The target is the biopolymer transport protein ExbD/TolR from Microseira wollei.

Target sequence: MTVTIDSQGELAVNRESIGLEALEGAVQKLRKPDQELLIVLNADKAVNHGQVVQVMDKLRRIEGAKLAIATQKP

Starting antibody Fv, with heavy (HC) and light (LC) chains each numbered sequentially: VH: EVQLVESGGGLVQPGGSLRLSCAASGFTFRNSYIHWVRKAPGKGLEWVARIYIKSGSTRYADSVKGRFTISADTSKNTAYLQMNSLRAEDTAVYYCSREGNFQVAALDYWGQGTLVTVSS VL: DIQMTQSPSSLSASVGDRVTITCRASQDIEVFLAWYQEKPGKAPKLLIYSVDKLQSGVPSRFSGSRSGTDFTLTISSLQPEDFATYYCQQMGSYPLTFGQGTKVEIK

In silico complex, binder last:
Amino acid sequence: MTVTIDSQGELAVNRESIGLEALEGAVQKLRKPDQELLIVLNADKAVNHGQVVQVMDKLRRIEGAKLAIATQKP
Amino acid sequence: EVQLVESGGGLVQPGGSLRLSCAASGFTFRNSYIHWVRKAPGKGLEWVARIYIKSGSTRYADSVKGRFTISADTSKNTAYLQMNSLRAEDTAVYYCSREGNFQVAALDYWGQGTLVTVSS
Amino acid sequence: DIQMTQSPSSLSASVGDRVTITCRASQDIEVFLAWYQEKPGKAPKLLIYSVDKLQSGVPSRFSGSRSGTDFTLTISSLQPEDFATYYCQQMGSYPLTFGQGTKVEIK
Repeated sequence: MTVTIDSQGELAVNRESIGLEALEGAVQKLRKPDQELLIVLNADKAVNHGQVVQVMDKLRRIEGAKLAIATQKP
Repeated sequence: EVQLVESGGGLVQPGGSLRLSCAASGFTFRNSYIHWVRKAPGKGLEWVARIYIKSGSTRYADSVKGRFTISADTSKNTAYLQMNSLRAEDTAVYYCSREGNFQVAALDYWGQGTLVTVSS
Repeated sequence: DIQMTQSPSSLSASVGDRVTITCRASQDIEVFLAWYQEKPGKAPKLLIYSVDKLQSGVPSRFSGSRSGTDFTLTISSLQPEDFATYYCQQMGSYPLTFGQGTKVEIK
């Protein structure tokens, strides 16, 4: 699944807009019990570093989740 | 510093059994994924098994399912690979490795390996 | 199962050359791809994780990139210590799978 932060700082899970406090619940709802939980975080390069850290901290609370941070394309 | 030390390799006959050990230090073992990866002579790397220490959850390659069992003892910071019904094709150097933390989805530290030879 | 196909199987290059190794996944693995270096008699060493993130202590001449399911490892200026076999590995789906390896030889 993909978590995005757009150039306006808006957070989404698989293109569905979500607030930061609802992030963990939204990810858990999409979780499938027989699959690894793999999360791609794609943040616009204009996004505040502190917001990226906040999102990662929320995702880190999810047991067994694995994160990859996508690098912006050249 | 992160260290992984394999032991227990040796010469064994087909149909025999062997238990490998992976002694870990320098990281929080309980929160880790530990993997076994092997390299047979003249061949590439092959993933064998992994365990998530905290839950005891395991995964195996099809080539070893039903014959190999990965386990761990958190009081000793040690993972094990019990290998039963060994075959000649199981001959390889066996590495244990650690999967990285939350944002490092890769095998970031490896032991030096232990050789298993299955031969008559 | 996801197959990882590396090319070339081997290559010869001179010190200072730019070397490019390609790995193709049979299914989408997003960015869950790593590169390892293996030297004779030594354990594999992680070079790059998540496509393009350098592991600590890895020289900056190593870089990674992605186009869809095609992944590339680049060595910008080959050094004598880079003689090795390189493997890609996907971490997106079990069983975890490696490419067949690419042996880099000094010309």

All structures and binding effects described here are computed, and none has been measured.

Trial 1 changes HC Gln103 to Asp and LC Lys53 to Ile in the starting design, the initial reference. The glutamine grazes target Met56, Arg60, Leu67 and Ile69, while the lysine hydrogen-bonds to target Thr71 and the Ile69 backbone. The pair is predicted to be neutral and is not kept. Asp103 rests against Met56 and Leu67, but Ile53 loses both hydrogen bonds, so a gain may offset a loss.

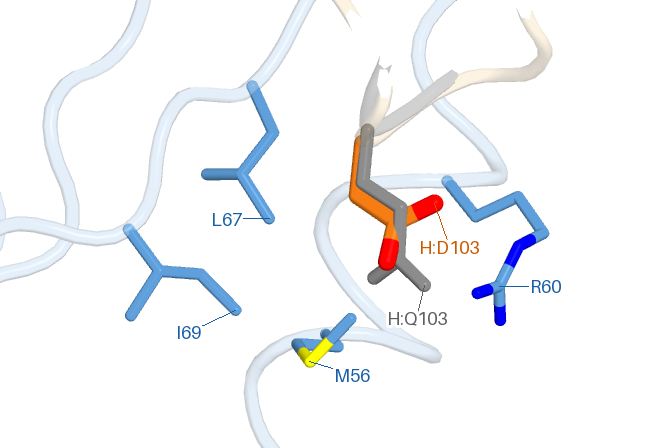
HC Gln103 to Asp, with the old side chain gray, the new one orange, and target Met56, Arg60, Leu67 and Ile69 blue. Here and below, any dashes link polar atoms that lie close in one sampled model; the text follows the consensus of the predictions, so the two can differ.

Trial 2 changes LC Val31 to Leu and LC Asp52 to Asn. The valine contacts target Val40, and the aspartate hydrogen-bonds to target Thr71. Predicted binding is stronger, and this becomes the reference. Leu31 reaches target Ala68 and Ala70, while Asn52 only brushes Thr71. HC Arg59 gains a hydrogen bond to the target Asp34 backbone, and LC Lys53 and Tyr94 lose theirs to target Ile69 and Lys66. Leucine's longer nonpolar reach may outweigh these losses, though the trial does not separate the substitutions.

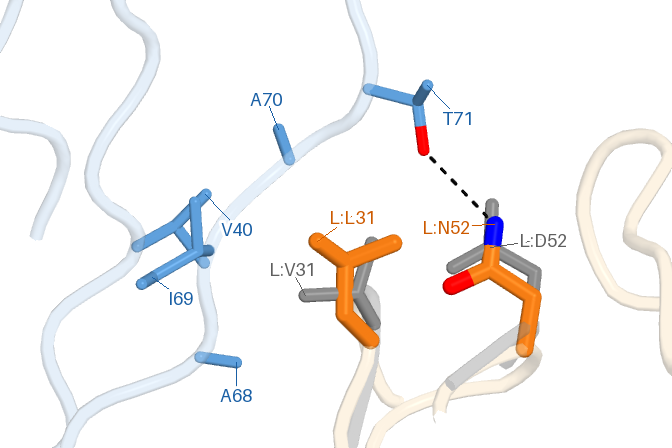
LC Val31 to Leu and Asp52 to Asn, beside target Val40, Ala68, Ala70 and Thr71.

Trial 3 changes LC Tyr94 to Arg in CDR-L3, where the ring lies against target Glu36. The predicted effect is neutral, and tyrosine stays. Arginine runs along target Asp34, Gln35 and Glu36 and hydrogen-bonds to the Asp34 backbone. The cost of ordering a flexible side chain may cancel these additions.

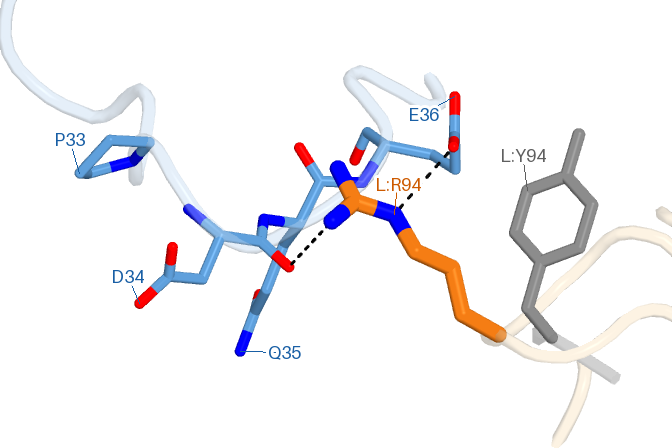
LC Tyr94 to Arg, with target Asp34, Gln35 and Glu36.

Trial 4 changes HC Gln103 to Thr and LC Met91 to Leu. In the reference, the glutamine contacts target Leu67 and the methionine just reaches target Leu38. The pair is predicted to be beneficial, and both are carried forward. The new residues make much the same contacts, while LC Lys53 regains its bond to the target Ile69 backbone. A subtle improvement in fit is possible, but neither substitution can be credited alone.

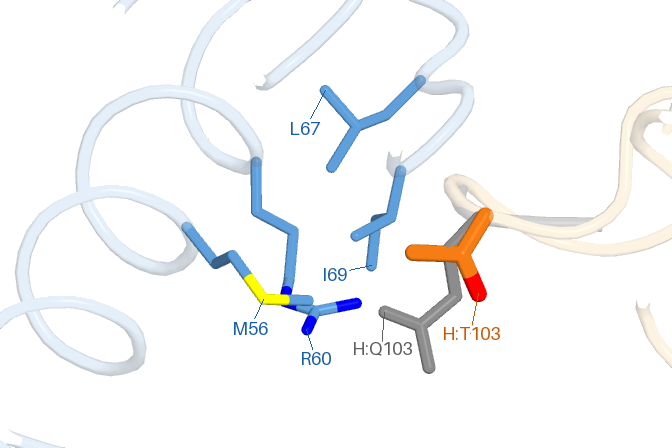
HC Gln103 to Thr, near target Met56, Arg60, Leu67 and Ile69.

Trial 5 changes HC Phe102 to Arg in CDR-H3. The phenylalanine sits among target Leu59, Arg60, Ala65 and Leu67, and its backbone hydrogen-bonds to that of Leu67. Predicted binding is far weaker, so the reference stands. Arginine retains only a glancing contact with Arg60, and the backbone bond disappears, as does the one from LC Lys53 to target Ile69. A positive charge probably cannot settle into this largely hydrophobic site beside another arginine.

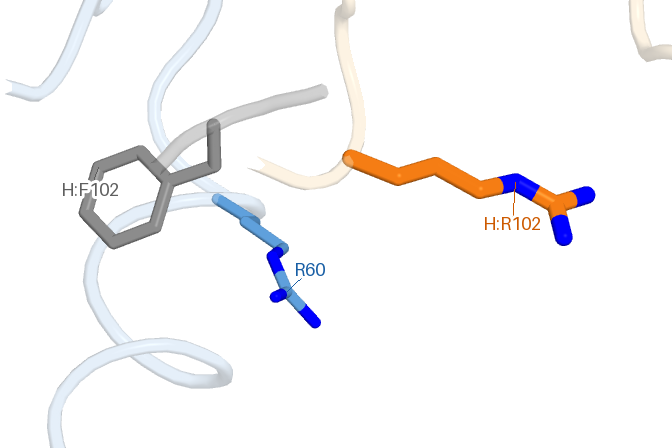
HC Phe102 to Arg near target Arg60, with the old binder overlaid on the new pose.

Trial 6 changes LC Asn52 to Asp, restoring the starting residue where asparagine only skims target Thr71. The variant scores above the reference and replaces it. The hydrogen bond to Thr71 returns, plausibly because a carboxylate is the better acceptor. This also suggests that LC Leu31 supplies the benefit in trial 2.

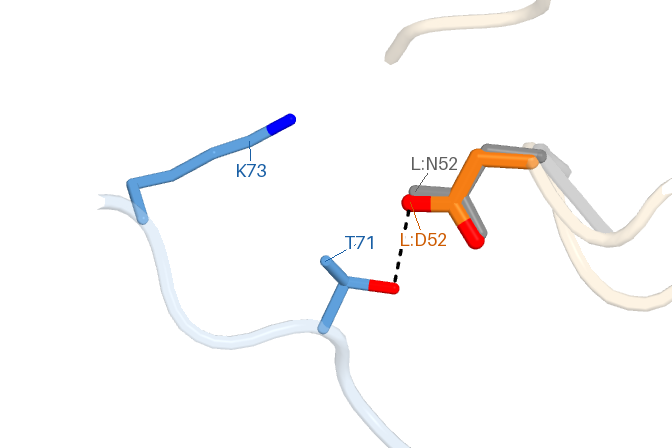
LC Asn52 to Asp, with target Thr71 and Lys73.

Trial 7 changes HC Ala105 to Val, at a CDR-H3 position with no consistent target contact. The substitution is predicted to be helpful and joins the reference. Valine meets target Lys66, and LC Phe32 picks up contact with target Val40. The extra methyl groups likely fill space beside the hydrocarbon part of the lysine.

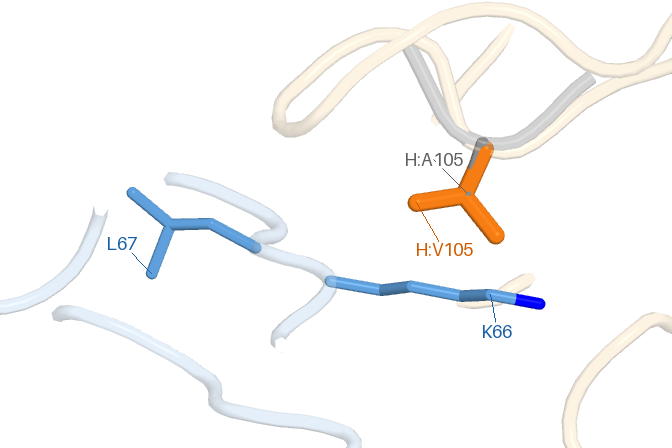
HC Ala105 to Val, beside target Lys66 and Leu67.

Trial 8 changes LC Phe32 to Val in CDR-L1, where the ring spans target Leu38, Val40 and Ala68. This scores far below the reference and is dropped. Valine reaches only Leu38, and neighboring LC Leu31 loses Ala68. The smaller side chain seems unable to cover this nonpolar face of the target's strands.

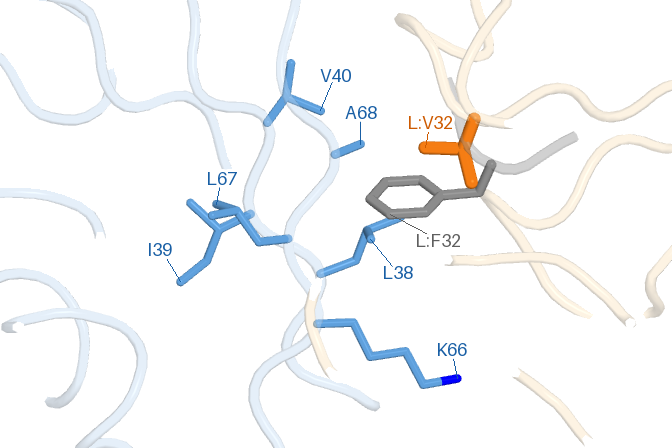
LC Phe32 to Val, with target Leu38, Val40, Ala68 and their neighbors.

Trial 9 changes HC Tyr33 to Lys and HC Phe102 to Met. The tyrosine leans on target Lys66, and the phenylalanine occupies the site around target Leu59 and Leu67. Together they are predicted to be deleterious, and neither is kept. Met102 preserves the ring's partners and the backbone bond. Lys33 forms a salt bridge with target Glu36 and a hydrogen bond to the Gly64 backbone, but HC Glu99 loses its salt bridge to target Lys66, and LC Phe32 shifts off target Val40. Either these losses or methionine's greater flexibility could be responsible.

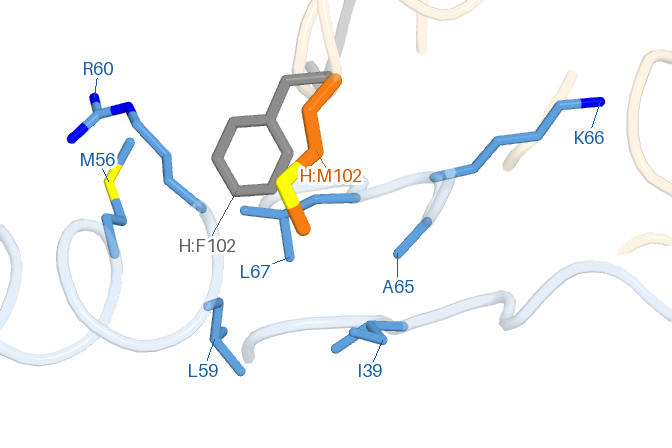
HC Phe102 to Met, among target Leu59, Arg60, Ala65, Lys66 and Leu67.

Trial 10 changes LC Tyr94 to Ile. In the current reference, the tyrosine both touches and hydrogen-bonds to target Glu36. The substitution is predicted to be harmless, but brings no gain and is not adopted. Isoleucine keeps the contact without the hydrogen bond, which suggests that the bond contributes little.

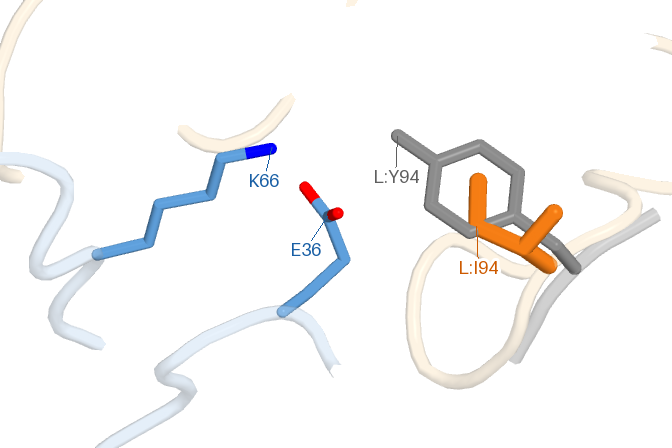
LC Tyr94 to Ile, near target Glu36 and Lys66.

Trial 11 changes HC Tyr33 to Arg and HC Glu99 to Trp. Both old residues engage target Lys66, the first by packing and the second through a salt bridge. The variant scores about level with the reference, which stays. Arg33 pairs with target Glu36 and bonds to the Gly64 backbone, while Trp99 covers target Glu36, Leu38 and Lys66. These gains may be offset by repulsion between Arg33 and Lys66 and by lost salt bridges, including that from HC Lys54 to target Glu63.

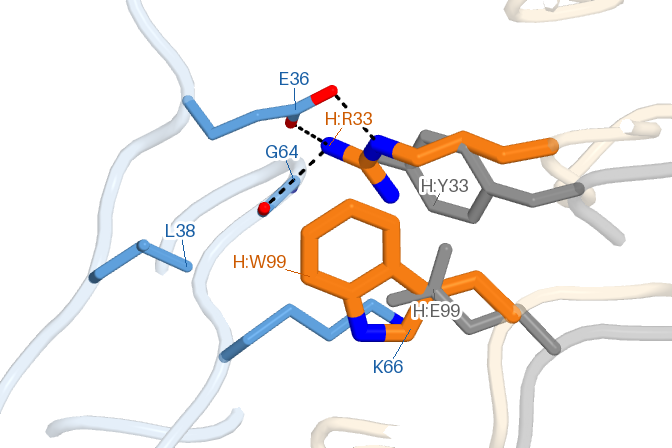
HC Tyr33 to Arg and Glu99 to Trp, with target Glu36, Leu38, Gly64 and Lys66.

Trial 12 changes HC Tyr52 to Arg in CDR-H2, where the tyrosine hydrogen-bonds to target Glu63. Predicted binding is essentially unchanged, and tyrosine is retained. Arginine makes a salt bridge with Glu63, but HC Lys54 no longer packs against that residue. A second positive partner for the same glutamate may be redundant.

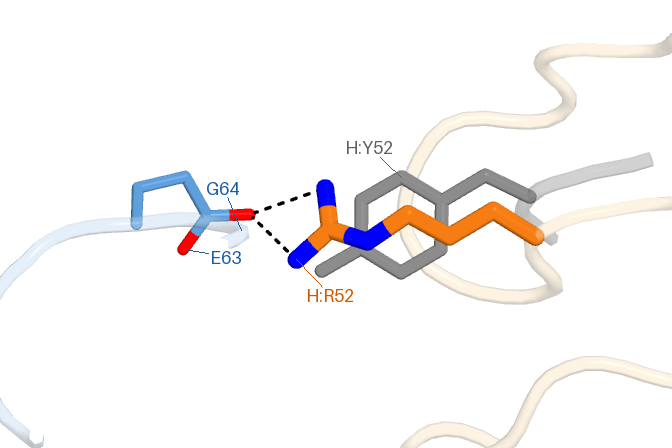
HC Tyr52 to Arg, beside target Glu63 and Gly64.

Trial 13 changes HC Thr103 to Arg, where threonine rests on target Leu67. This is predicted to be neutral and is set aside. Arginine keeps Leu67 and adds target Met56. With aspartate also accommodated in trial 1, the position appears fairly indifferent to size and charge.

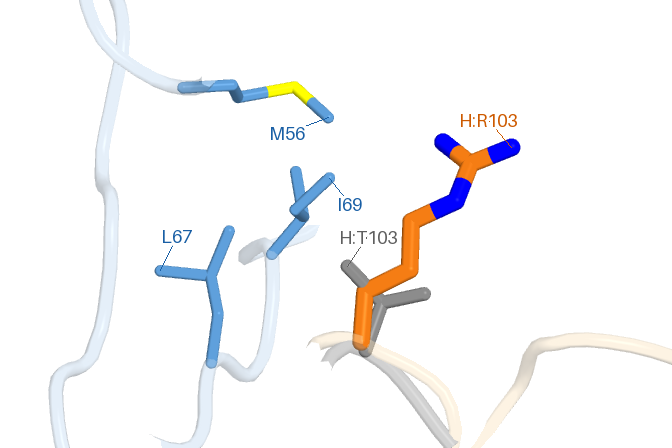
HC Thr103 to Arg, with target Met56, Leu67 and Ile69.

Trial 14 changes LC Gly92 to Phe, at a CDR-L3 position in marginal contact with target Leu38. The added bulk is predicted to be harmless, with no benefit to carry forward. The ring does lie against Leu38, but may add little because LC Phe32 already contacts it.

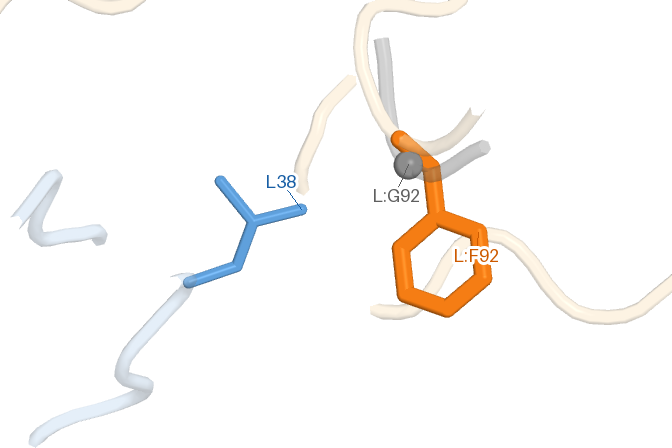
LC Gly92 to Phe, next to target Leu38.

Trial 15 changes HC Tyr33 to Ser and LC Ser50 to Val. The tyrosine flanks target Lys66, and the serine lightly touches target Leu67 and Ala68. The pair is predicted to be very harmful and is rejected. Val50 contacts Ala68, but Ser33 has no lasting partner, HC Val105 loses target Lys66, and LC Leu31 loses target Val40. Reduced packing around Lys66, crowding by Val50, or both could explain the drop.

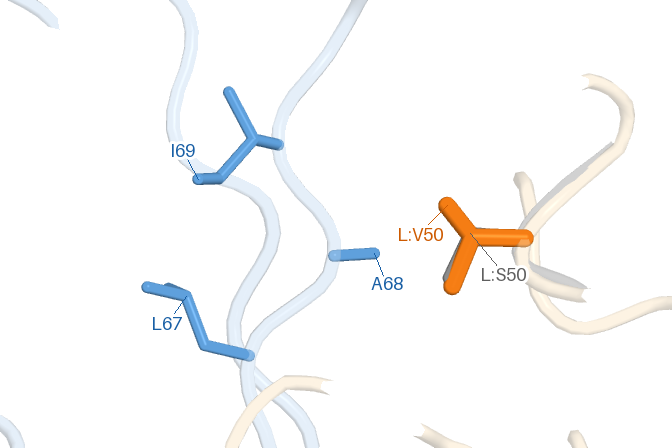
LC Ser50 to Val, beside target Leu67, Ala68 and Ile69.

Trial 16 changes LC Glu30 to Asp and LC Phe32 to Pro. Both old residues contact target Val40, and the ring also covers target Leu38 and Ala68. Predicted binding is much weaker, and the reference holds. Asp30 touches Leu38 and Val40, while Pro32 keeps Leu38 and Ala68. Losing the ring is a likely cause, given trial 8, though proline's backbone constraint or the shorter acid may contribute.

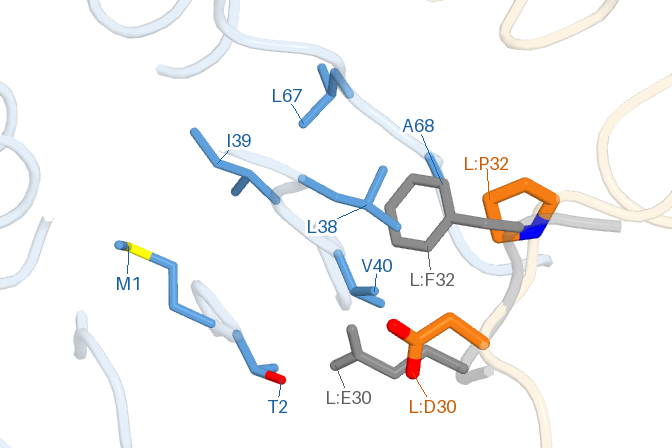
LC Glu30 to Asp and Phe32 to Pro, with target Leu38, Val40, Ala68 and nearby residues.

The best design of the series is the reference from trial 7, which scores far above the start and has a confidently predicted interface. It carries HC Gln103 to Thr, HC Ala105 to Val, LC Val31 to Leu and LC Met91 to Leu.

Final sequence: VH: EVQLVESGGGLVQPGGSLRLSCAASGFTFRNSYIHWVRKAPGKGLEWVARIYIKSGSTRYADSVKGRFTISADTSKNTAYLQMNSLRAEDTAVYYCSREGNFTVVALDYWGQGTLVTVSS VL: DIQMTQSPSSLSASVGDRVTITCRASQDIELFLAWYQEKPGKAPKLLIYSVDKLQSGVPSRFSGSRSGTDFTLTISSLQPEDFATYYCQQLGSYPLTFGQGTKVEIK

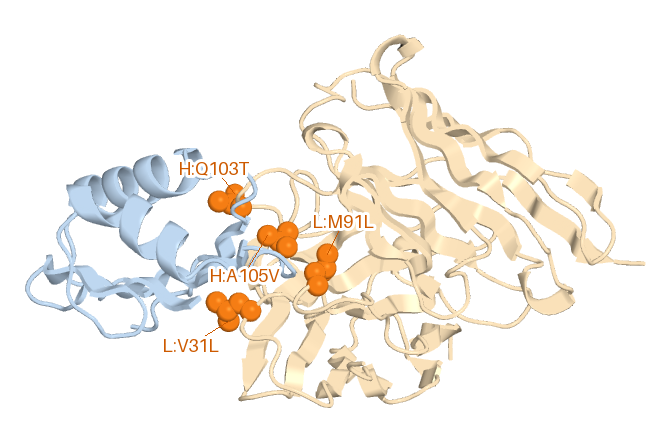
The final complex, with the target pale blue, the binder pale orange, and side chains that differ from the start as orange spheres.

Against this target, the predictions favor two aromatic anchors. HC Phe102 fills the site formed by target Leu59, Arg60, Ala65 and Leu67 while pairing with the Leu67 backbone, and LC Phe32 covers target Leu38, Val40 and Ala68. Around them, the favored residues are aliphatic side chains long enough to reach the target, namely HC Val105 and probably LC Leu31, and a carboxylate at LC position 52 for target Thr71. The best design also keeps LC Lys53 bonded to target Ile69 and Thr71, and HC Tyr33 and Glu99 around target Lys66, although these three are only varied in paired substitutions.

The predictions argue against arginine at HC position 102, a small residue at LC position 32, and the combinations of HC Ser33 with LC Val50 or HC Lys33 with HC Met102. HC positions 52 and 103 and LC positions 92 and 94 tolerate quite different side chains, but the extra contacts made there bring no predicted gain.